Reshaping a nanobody against a transcription initiation factor IIB family protein

The starting design is a 125-residue nanobody that sits against a helical surface of its target, a transcription initiation factor IIB family protein, or possibly one domain of it. All structures here are computed, and whether a change raises or lowers binding is a prediction that no experiment has checked.

Target sequence: MYSARDQVENEEWLAELDRASSRLDVSRQVVSRAGDLFLTHLPDEERSKRAVLAASLYVATLTESERRSQGDVAEAMEVSRLTIQQRWKEILDSTGLEPPSW

Starting nanobody: QVQLVESGGGVVQPGRSLRLSCAASGSISDINAMGWYRQAPGKQRELVASIYITTGYANYADSVKGRFTISRDNSKNTMYLQMNSLKPEDTAVYYCYALTIPGRRPRRGDIEYYWGQGTQVTVSS

Backbone model:
């Protein structure tokens, strides 16, 4: 759960999400889901927010059936693939969905 | 620099509608998000709705979901807030805002907010 204050305090990150999502050519449904996941999993430290946002975006592509690779998401978010790999399963688990078969 | 001019406020009866407009000028290509805040007398400003420019993704305060709709025209110079089913609690000065973020990575010193002068919305019998 996240508050209106969380949204206000993270508007710049939601704008970054908007731009990165456009580079991935994903739907508004993916963007909305990624934003919700990010605001629900806000880290304590500002320096971790880009990593959590990137992982949230990746998970959103899975949950909304608009899958993009970890590499493509990492490129769009200017993080390493490892950054996403280290965090995405925890975020997916919060949704109650099973990880996809590899 | 971005300049924002609101219009469309007024006095209406409960249950009626209003449409607010916010015309943007200046360095409008730098705008990443636009939206509306409102402030009732004696209260802090509160977010009403935001729209993120690239995908059109929108957020709404819980108190207005299902009643208000934020949108932009194709020119990207004017943003609208359609306010339906207005209630006395919606009475406030409504401020348009715009957010600019240079580059790809947010940094506190690079983020700028621009505000309009405000438009009064009064919902009363």

Residues are numbered sequentially along each chain, without an antibody numbering scheme. The nanobody's CDR2 loop lies around the target's Asp18 and reaches over to Val31 and Ser32. Its long CDR3 loop covers the target's Glu11 and Glu12 and extends toward Arg19, while the framework touches the target at Val8 and Glu11. Each step makes a few mutations in the incumbent, the best design so far, and is judged against it. Mutations are carried forward only when the variant wins.

The first step, Y97E+I101L, scores far below the starting design. In CDR3, Tyr97 hydrogen bonds to the target's Glu11, and Ile101 rests against its Glu12. The variant cannot be placed reliably, so its contacts are unknown. A plausible problem is that the new glutamate brings a negative charge up to an acidic patch.

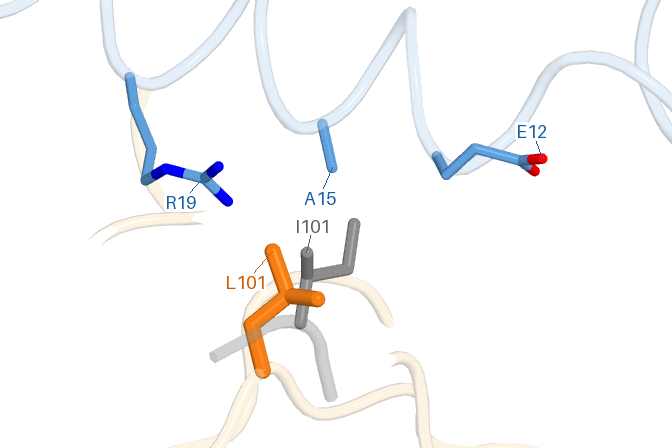
I101L is overlaid on the earlier pose, with the old side chain in gray, the new one in orange, and the target's Glu12, Ala15 and Arg19 in blue. Each close-up shows one of several predicted models, with close polar atoms joined by dashes; the text goes by what most predictions agree on, which may be fewer bonds.

Y52A+T55S comes out far behind in the prediction. In CDR2, Tyr52 lies across the target's Leu14, Ala15 and Asp18, while Thr55 hydrogen bonds to Asp18 and fits against Ser22 and Val31. Alanine removes the ring and serine removes a methyl group. No dependable pose emerges, but lost packing is a reasonable guess at the cause.

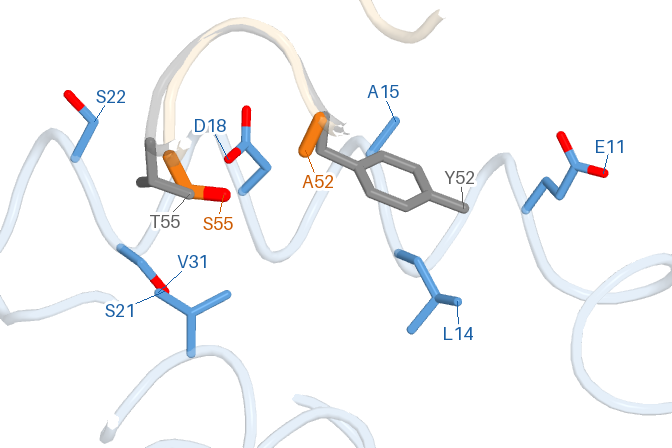
Y52A+T55S is laid onto the earlier pose beside the target's Leu14, Ala15, Asp18, Ser22 and Val31.

With G56S+G103L+R104K, predicted binding is reduced. The nanobody's Gly56 and Gly103 only graze the target, whereas its Arg104 forms a salt bridge to the target's Glu78 and a backbone hydrogen bond to Arg19. Lysine keeps the charge with a different reach, and replacing glycines can restrict a loop's shape. The variant's placement is uncertain, leaving both explanations open.

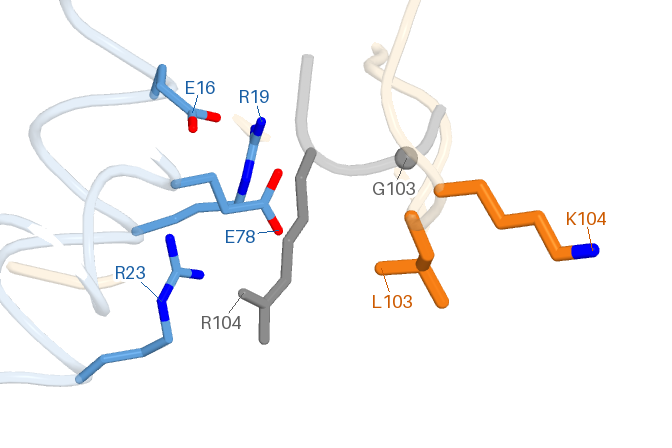
G103L+R104K appears on the earlier pose with the target's Glu16, Arg19, Arg23 and Glu78.

G56I+R105Y is predicted to be very harmful. Arg105 in CDR3 leans against the target's Arg50, so a neutral tyrosine might be expected to relieve repulsion. In CDR2, however, isoleucine puts a branched side chain where Gly56 has none, which may distort the loop. Without a trustworthy pose, the contacts cannot settle the matter.

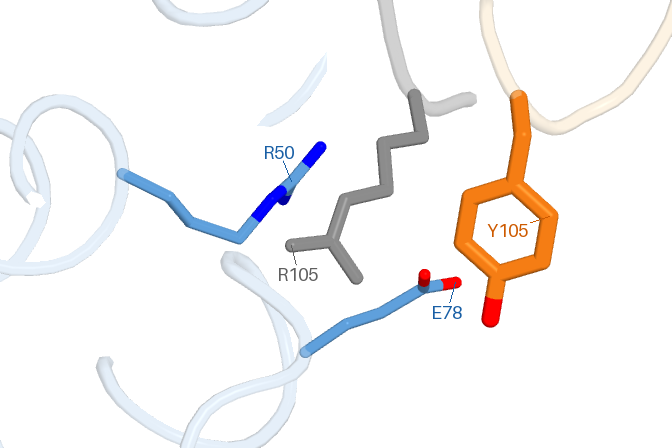
R105Y is superimposed on the earlier pose near the target's Arg50 and Glu78.

The next step, T55L+G103E, scores far below the incumbent. Leucine lacks the hydroxyl through which the nanobody's Thr55 bonds to the target's Asp18, and it needs more room. Glutamate at CDR3 position 103 could in principle pair with the target's nearby Arg19, but the model finds no convincing arrangement to support that.

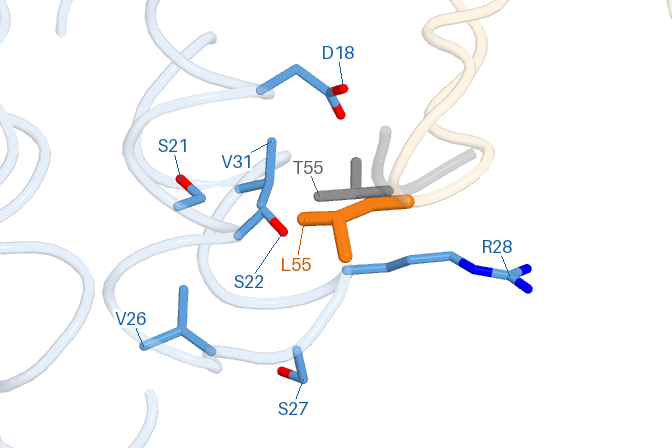
T55L is shown among the target's Asp18, Ser21, Ser22, Arg28 and Val31.

For G56R+Y57T+Y97V, predicted binding is greatly reduced. The nanobody gives up Tyr57, which covers the target's Val31 and Ser32, and Tyr97, which meets Glu11. The shorter replacements probably cannot span the same distances, and arginine adds bulk and positive charge near the target's Arg28. How the variant would sit is unresolved.

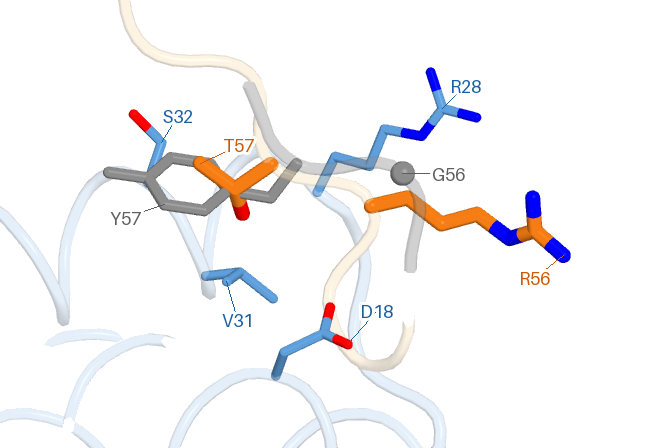
G56R+Y57T is drawn on the earlier pose with the target's Asp18, Arg28, Val31 and Ser32.

Y52N+T54Y+Y97L lands far behind in the prediction. It removes the nanobody's rings at positions 52 and 97 and adds one in place of Thr54, which hydrogen bonds to the target's Asp18. There is no reliable pose to inspect, though a gap at position 52 and crowding at 54 are both possible.

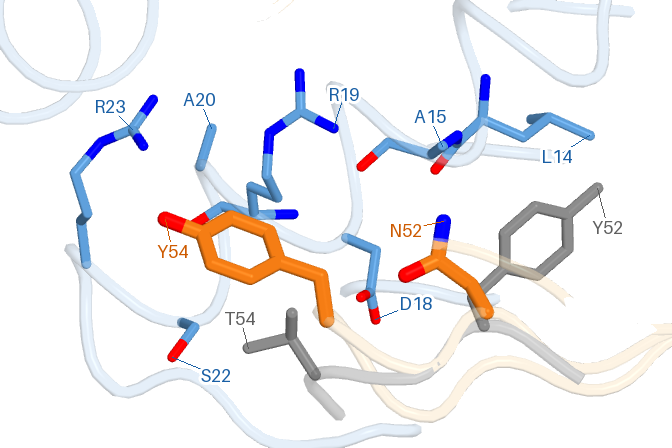
Y52N+T54Y is overlaid on the earlier pose along the target's Leu14, Ala15, Asp18, Arg19 and Ser22.

T54L+I101V scores far above the starting design and becomes the incumbent. In CDR2, Leu54 gives up threonine's side-chain hydrogen bond to the target's Asp18 but keeps the backbone one. It still lies against Asp18 and Ser22 and now reaches the target's Arg19 too, while the nanobody's Thr55 gains contact with Ser21. Arginine has a long hydrocarbon stem, which can make a good partner for leucine.

CDR3, meanwhile, loosens. Val101 no longer presses on the target's Glu12 in this model, Arg104 loses its salt bridge to the target's Glu78, and Arg105 stops packing against its Arg50. Better CDR2 packing is an appealing explanation for the gain, but neither mutation is tested alone.

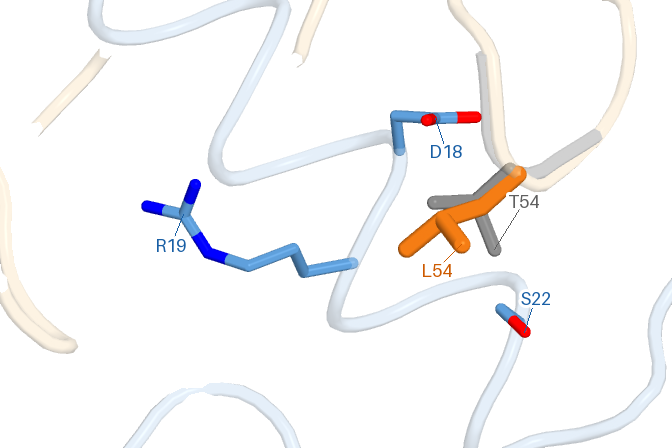
T54L is shown with the target's Asp18, Arg19 and Ser22.

N32K+G56Q is predicted to be strongly harmful to this new incumbent. Asn32 in CDR1 and Gly56 in CDR2 both sit at the fringe of the interface, and the variant has no settled pose, so contacts explain little. Lysine may be unwelcome near the target's Arg19, or CDR2 may need its glycine.

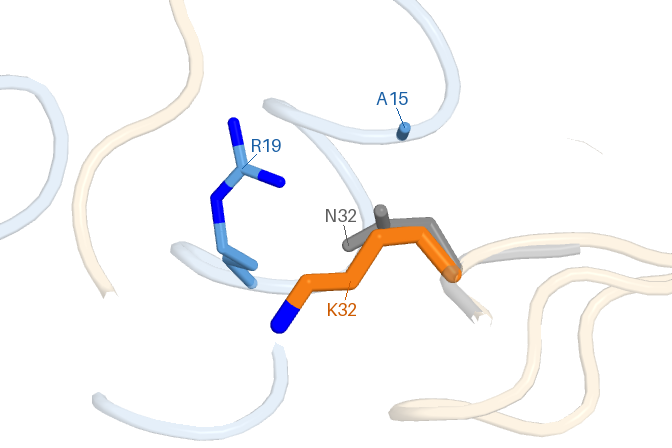
N32K is placed on the earlier pose next to the target's Ala15 and Arg19.

S50D+P106I+Y113V comes out far behind in the prediction. In the incumbent's CDR3, Pro106 nestles against the target's Glu12, Trp13 and Glu16, and Tyr113 hydrogen bonds to Glu11. Valine cannot make that bond, isoleucine lacks proline's constraining ring, and aspartate at CDR2 position 50 adds an acid near the same Glu11. Any of these could contribute, and the new contacts cannot be read with confidence.

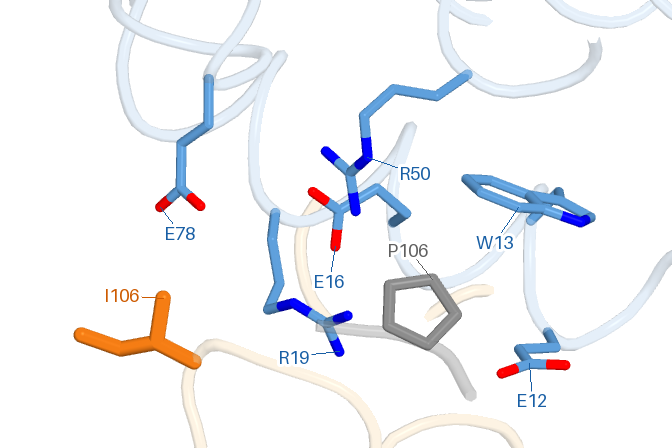
P106I appears on the earlier pose with target residues including Glu12, Trp13 and Glu16.

With Y52F+L99E+R107K, predicted binding is sharply reduced. Phenylalanine keeps the ring at position 52, and lysine keeps the charge at 107. The more drastic swap is at Leu99 in CDR3, which touches the target's Glu11 and becomes an acid itself. Repulsion is a natural suspect, although no firm pose is available to check it.

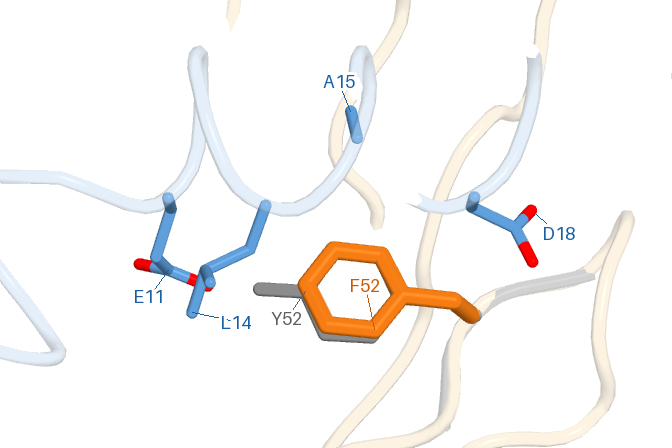
Y52F is laid onto the earlier pose beside the target's Glu11, Leu14, Ala15 and Asp18.

R107G+D110N+Y113K comes out ahead in the prediction, and all three CDR3 mutations are carried forward. Lys113 forms a salt bridge with the target's Glu11 in place of tyrosine's hydrogen bond and packing. Gly107 makes a backbone hydrogen bond to the target's Glu12, which arginine only brushed, and Asn110 sheds a negative charge and comes lightly into touch with that same residue. Together they seem to suit the acidic patch better. Elsewhere, the nanobody's Leu47 gains contact with the target's Gln7, and its Tyr97 loses the hydrogen bond to Glu11, so that bond appears dispensable here.

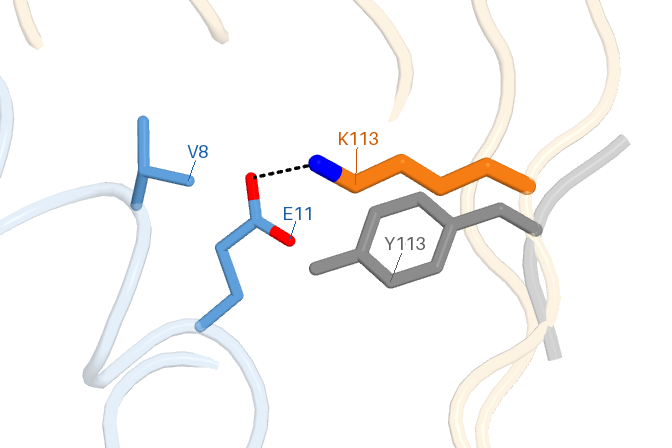
Y113K is shown with the target's Val8 and Glu11.

T55S+Y57L scores far below the incumbent. In CDR2, Ser55 keeps threonine's hydrogen bonds to the target's Asp18 and Arg28, but loses its packing against Asp18, Ser21 and Ser22. Leu57 still covers the target's Val31 and Ser32 and adds Arg28, while the framework contact with Gln7 disappears. Preserving hydrogen bonds is apparently not enough. Threonine's methyl group may supply an important snug fit, though the missing tyrosine could share the blame.

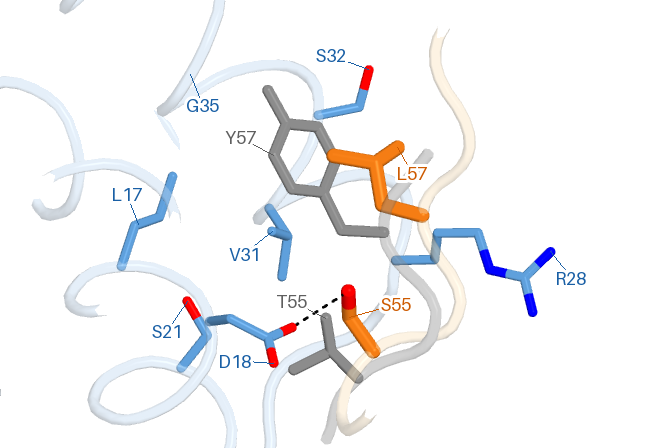
T55S+Y57L is drawn with the target's Asp18, Ser21, Arg28, Val31 and Ser32.

Y57P+R108N is predicted to be very harmful. Proline removes the aromatic ring lying over the target's Val31 and Ser32 and constrains the CDR2 backbone. Asparagine removes a CDR3 positive charge on the edge of the target's Glu12. The variant cannot be positioned with confidence, so a disrupted CDR2 is only a likely reading.

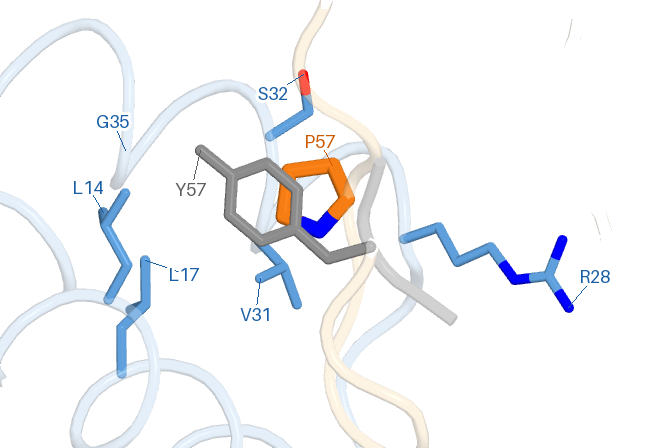
Y57P is superimposed on the earlier pose near the target's Leu14, Leu17, Val31 and Ser32.

With T100I+I111S, predicted binding is improved, and the variant takes over as incumbent. In CDR3, Ile111 simply rests against the target's Glu12. Ser111 keeps that contact and adds hydrogen bonds through both its side chain and its backbone, as befits a small hydroxyl-bearing residue beside a carboxylate. The nanobody's Arg104 also settles against the target's Arg19. Position 100 has no consistent target contact before or after, but it could influence the loop's shape, so the credit belongs to the pair.

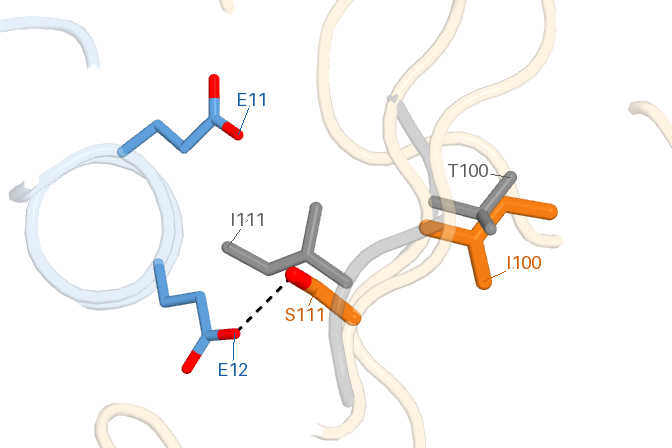
T100I+I111S is shown with the target's Glu11 and Glu12.

Y52W+T55V falls far behind in the prediction. Trp52 retains tyrosine's contacts and extends to the target's Glu11. Val55 is about the size of threonine but has no hydroxyl, and it loses both the side-chain hydrogen bond to the target's Asp18 and the backbone bond to Arg28. The nanobody's Ile53 also loses a backbone bond to Asp18. A new bond from its Asn59 to the target's Gln7 seems poor compensation for this thinner network, although tryptophan's bulk may contribute as well.

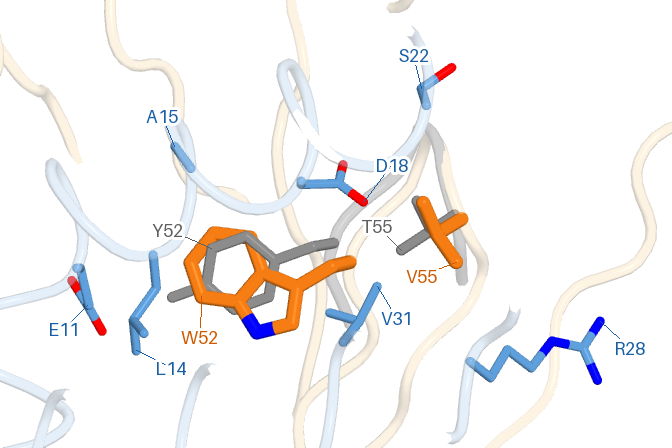
Y52W+T55V appears among the target's Glu11, Leu14, Ala15, Asp18, Ser22, Arg28 and Val31.

L99R+P106N+K113Y scores far below the incumbent. Restoring tyrosine at 113 removes the lysine that pairs with the target's Glu11, and asparagine replaces the proline seated by its Trp13. Arginine at 99 offers another positive charge near Glu11, yet the variant finds no clear pose. A complementary charge does not rescue this combination, perhaps because CDR3 no longer fits.

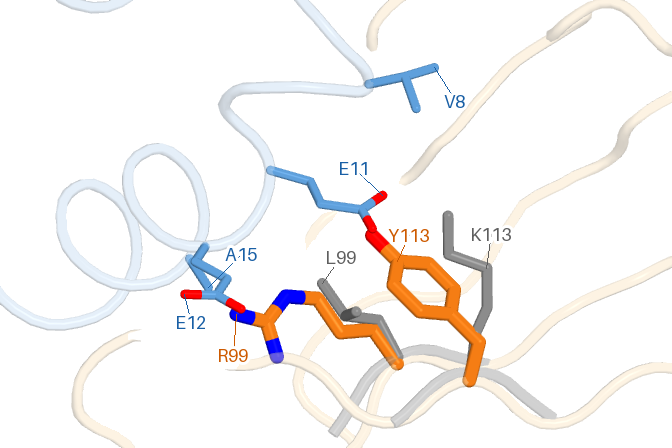
L99R+K113Y is overlaid on the earlier pose with the target's Val8, Glu11, Glu12 and Ala15.

For Y52F+P106R, predicted binding is reduced. Phe52 covers the target's Leu14, Ala15 and Asp18 just as tyrosine does, but Arg106 holds none of proline's contacts with Glu12, Trp13 and Glu16, despite the acids on offer. The nanobody also loses Ile53's bond to Asp18 and Arg104's packing against Arg19, while its Val101 gains a backbone bond to Arg19. The contacts point more toward the missing proline, without proving that phenylalanine is harmless.

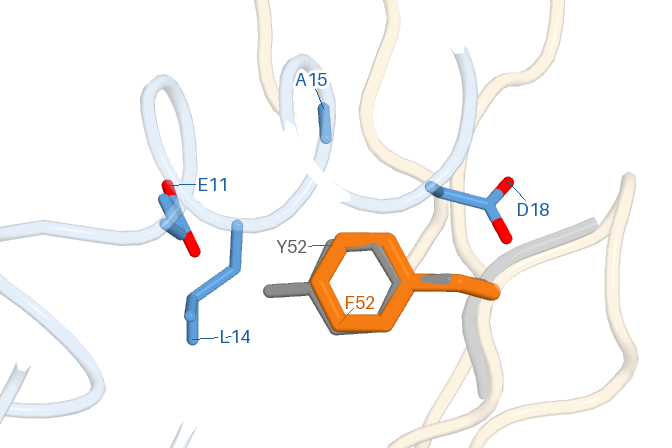
Y52F is shown beside the target's Glu11, Leu14, Ala15 and Asp18.

N32R+Y57L comes out behind in the prediction. Arg32 in CDR1 gains a hydrogen bond to the backbone of the target's Ala15, but it also brings a positive charge close to Arg19. Leu57 keeps contact with the target's Val31 and Ser32. Elsewhere, the nanobody's Leu47, Ile53 and Arg104 lose interactions with the target's Gln7, Asp18 and Arg19, respectively. Repulsion and a poorer overall fit may outweigh the new bond.

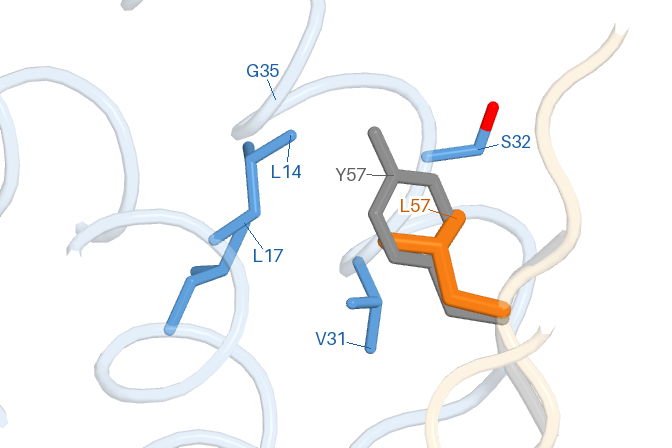
Y57L is drawn with the target's Leu14, Leu17, Val31, Ser32 and Gly35.

The best design overall carries T54L+T100I+I101V+R107G+D110N+I111S+Y113K. It scores far above the start, and its interface is predicted with confidence. In this model, the nanobody's Val101 rests against the target's Glu12, and its Arg104 once more forms a salt bridge with Glu78.

Final nanobody: QVQLVESGGGVVQPGRSLRLSCAASGSISDINAMGWYRQAPGKQRELVASIYILTGYANYADSVKGRFTISRDNSKNTMYLQMNSLKPEDTAVYYCYALIVPGRRPGRGNSEKYWGQGTQVTVSS

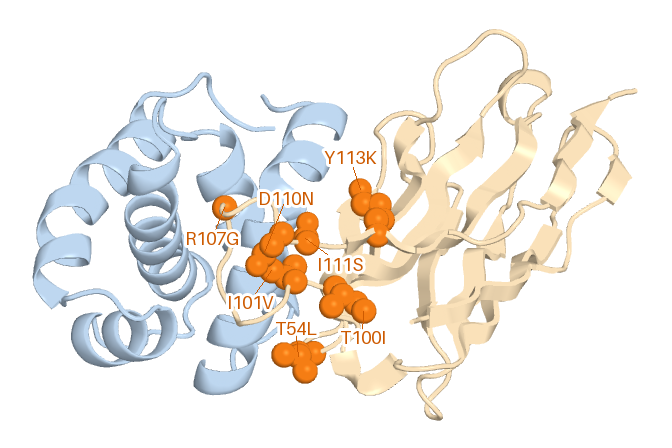
The final complex shows the target in pale blue and the nanobody in pale orange, with side chains that differ from the start as orange spheres.

Around the target's Asp18, the predictions favor a CDR2 that combines hydrogen bonds with close packing. The backbone of nanobody positions 53 to 55 bonds to that aspartate, with leucine at 54 lying against the target's Arg19 and Ser22. Threonine at 55 supplies both a hydroxyl and a methyl group, and tyrosines at 52 and 57 cover the target's Leu14 and Val31 patches. Every variant that replaces the nanobody's Tyr52, Thr55, Gly56 or Tyr57 scores lower, though always in company with other mutations.

At the target's Glu11 and Glu12, the predictions favor well-placed polar partners in CDR3: lysine at 113 for a salt bridge, and serine at 111 and glycine at 107 for hydrogen bonds. Leu99, Val101 and Pro106 of the nanobody provide the surrounding packing, with Leu47 and Arg104 holding the edges of the site. The same predictions argue against adding acids near the target's Glu11, putting a positive charge at nanobody position 32 beside the target's Arg19, or trading a closely fitting residue such as Pro106 for a long charged one on the strength of charge alone.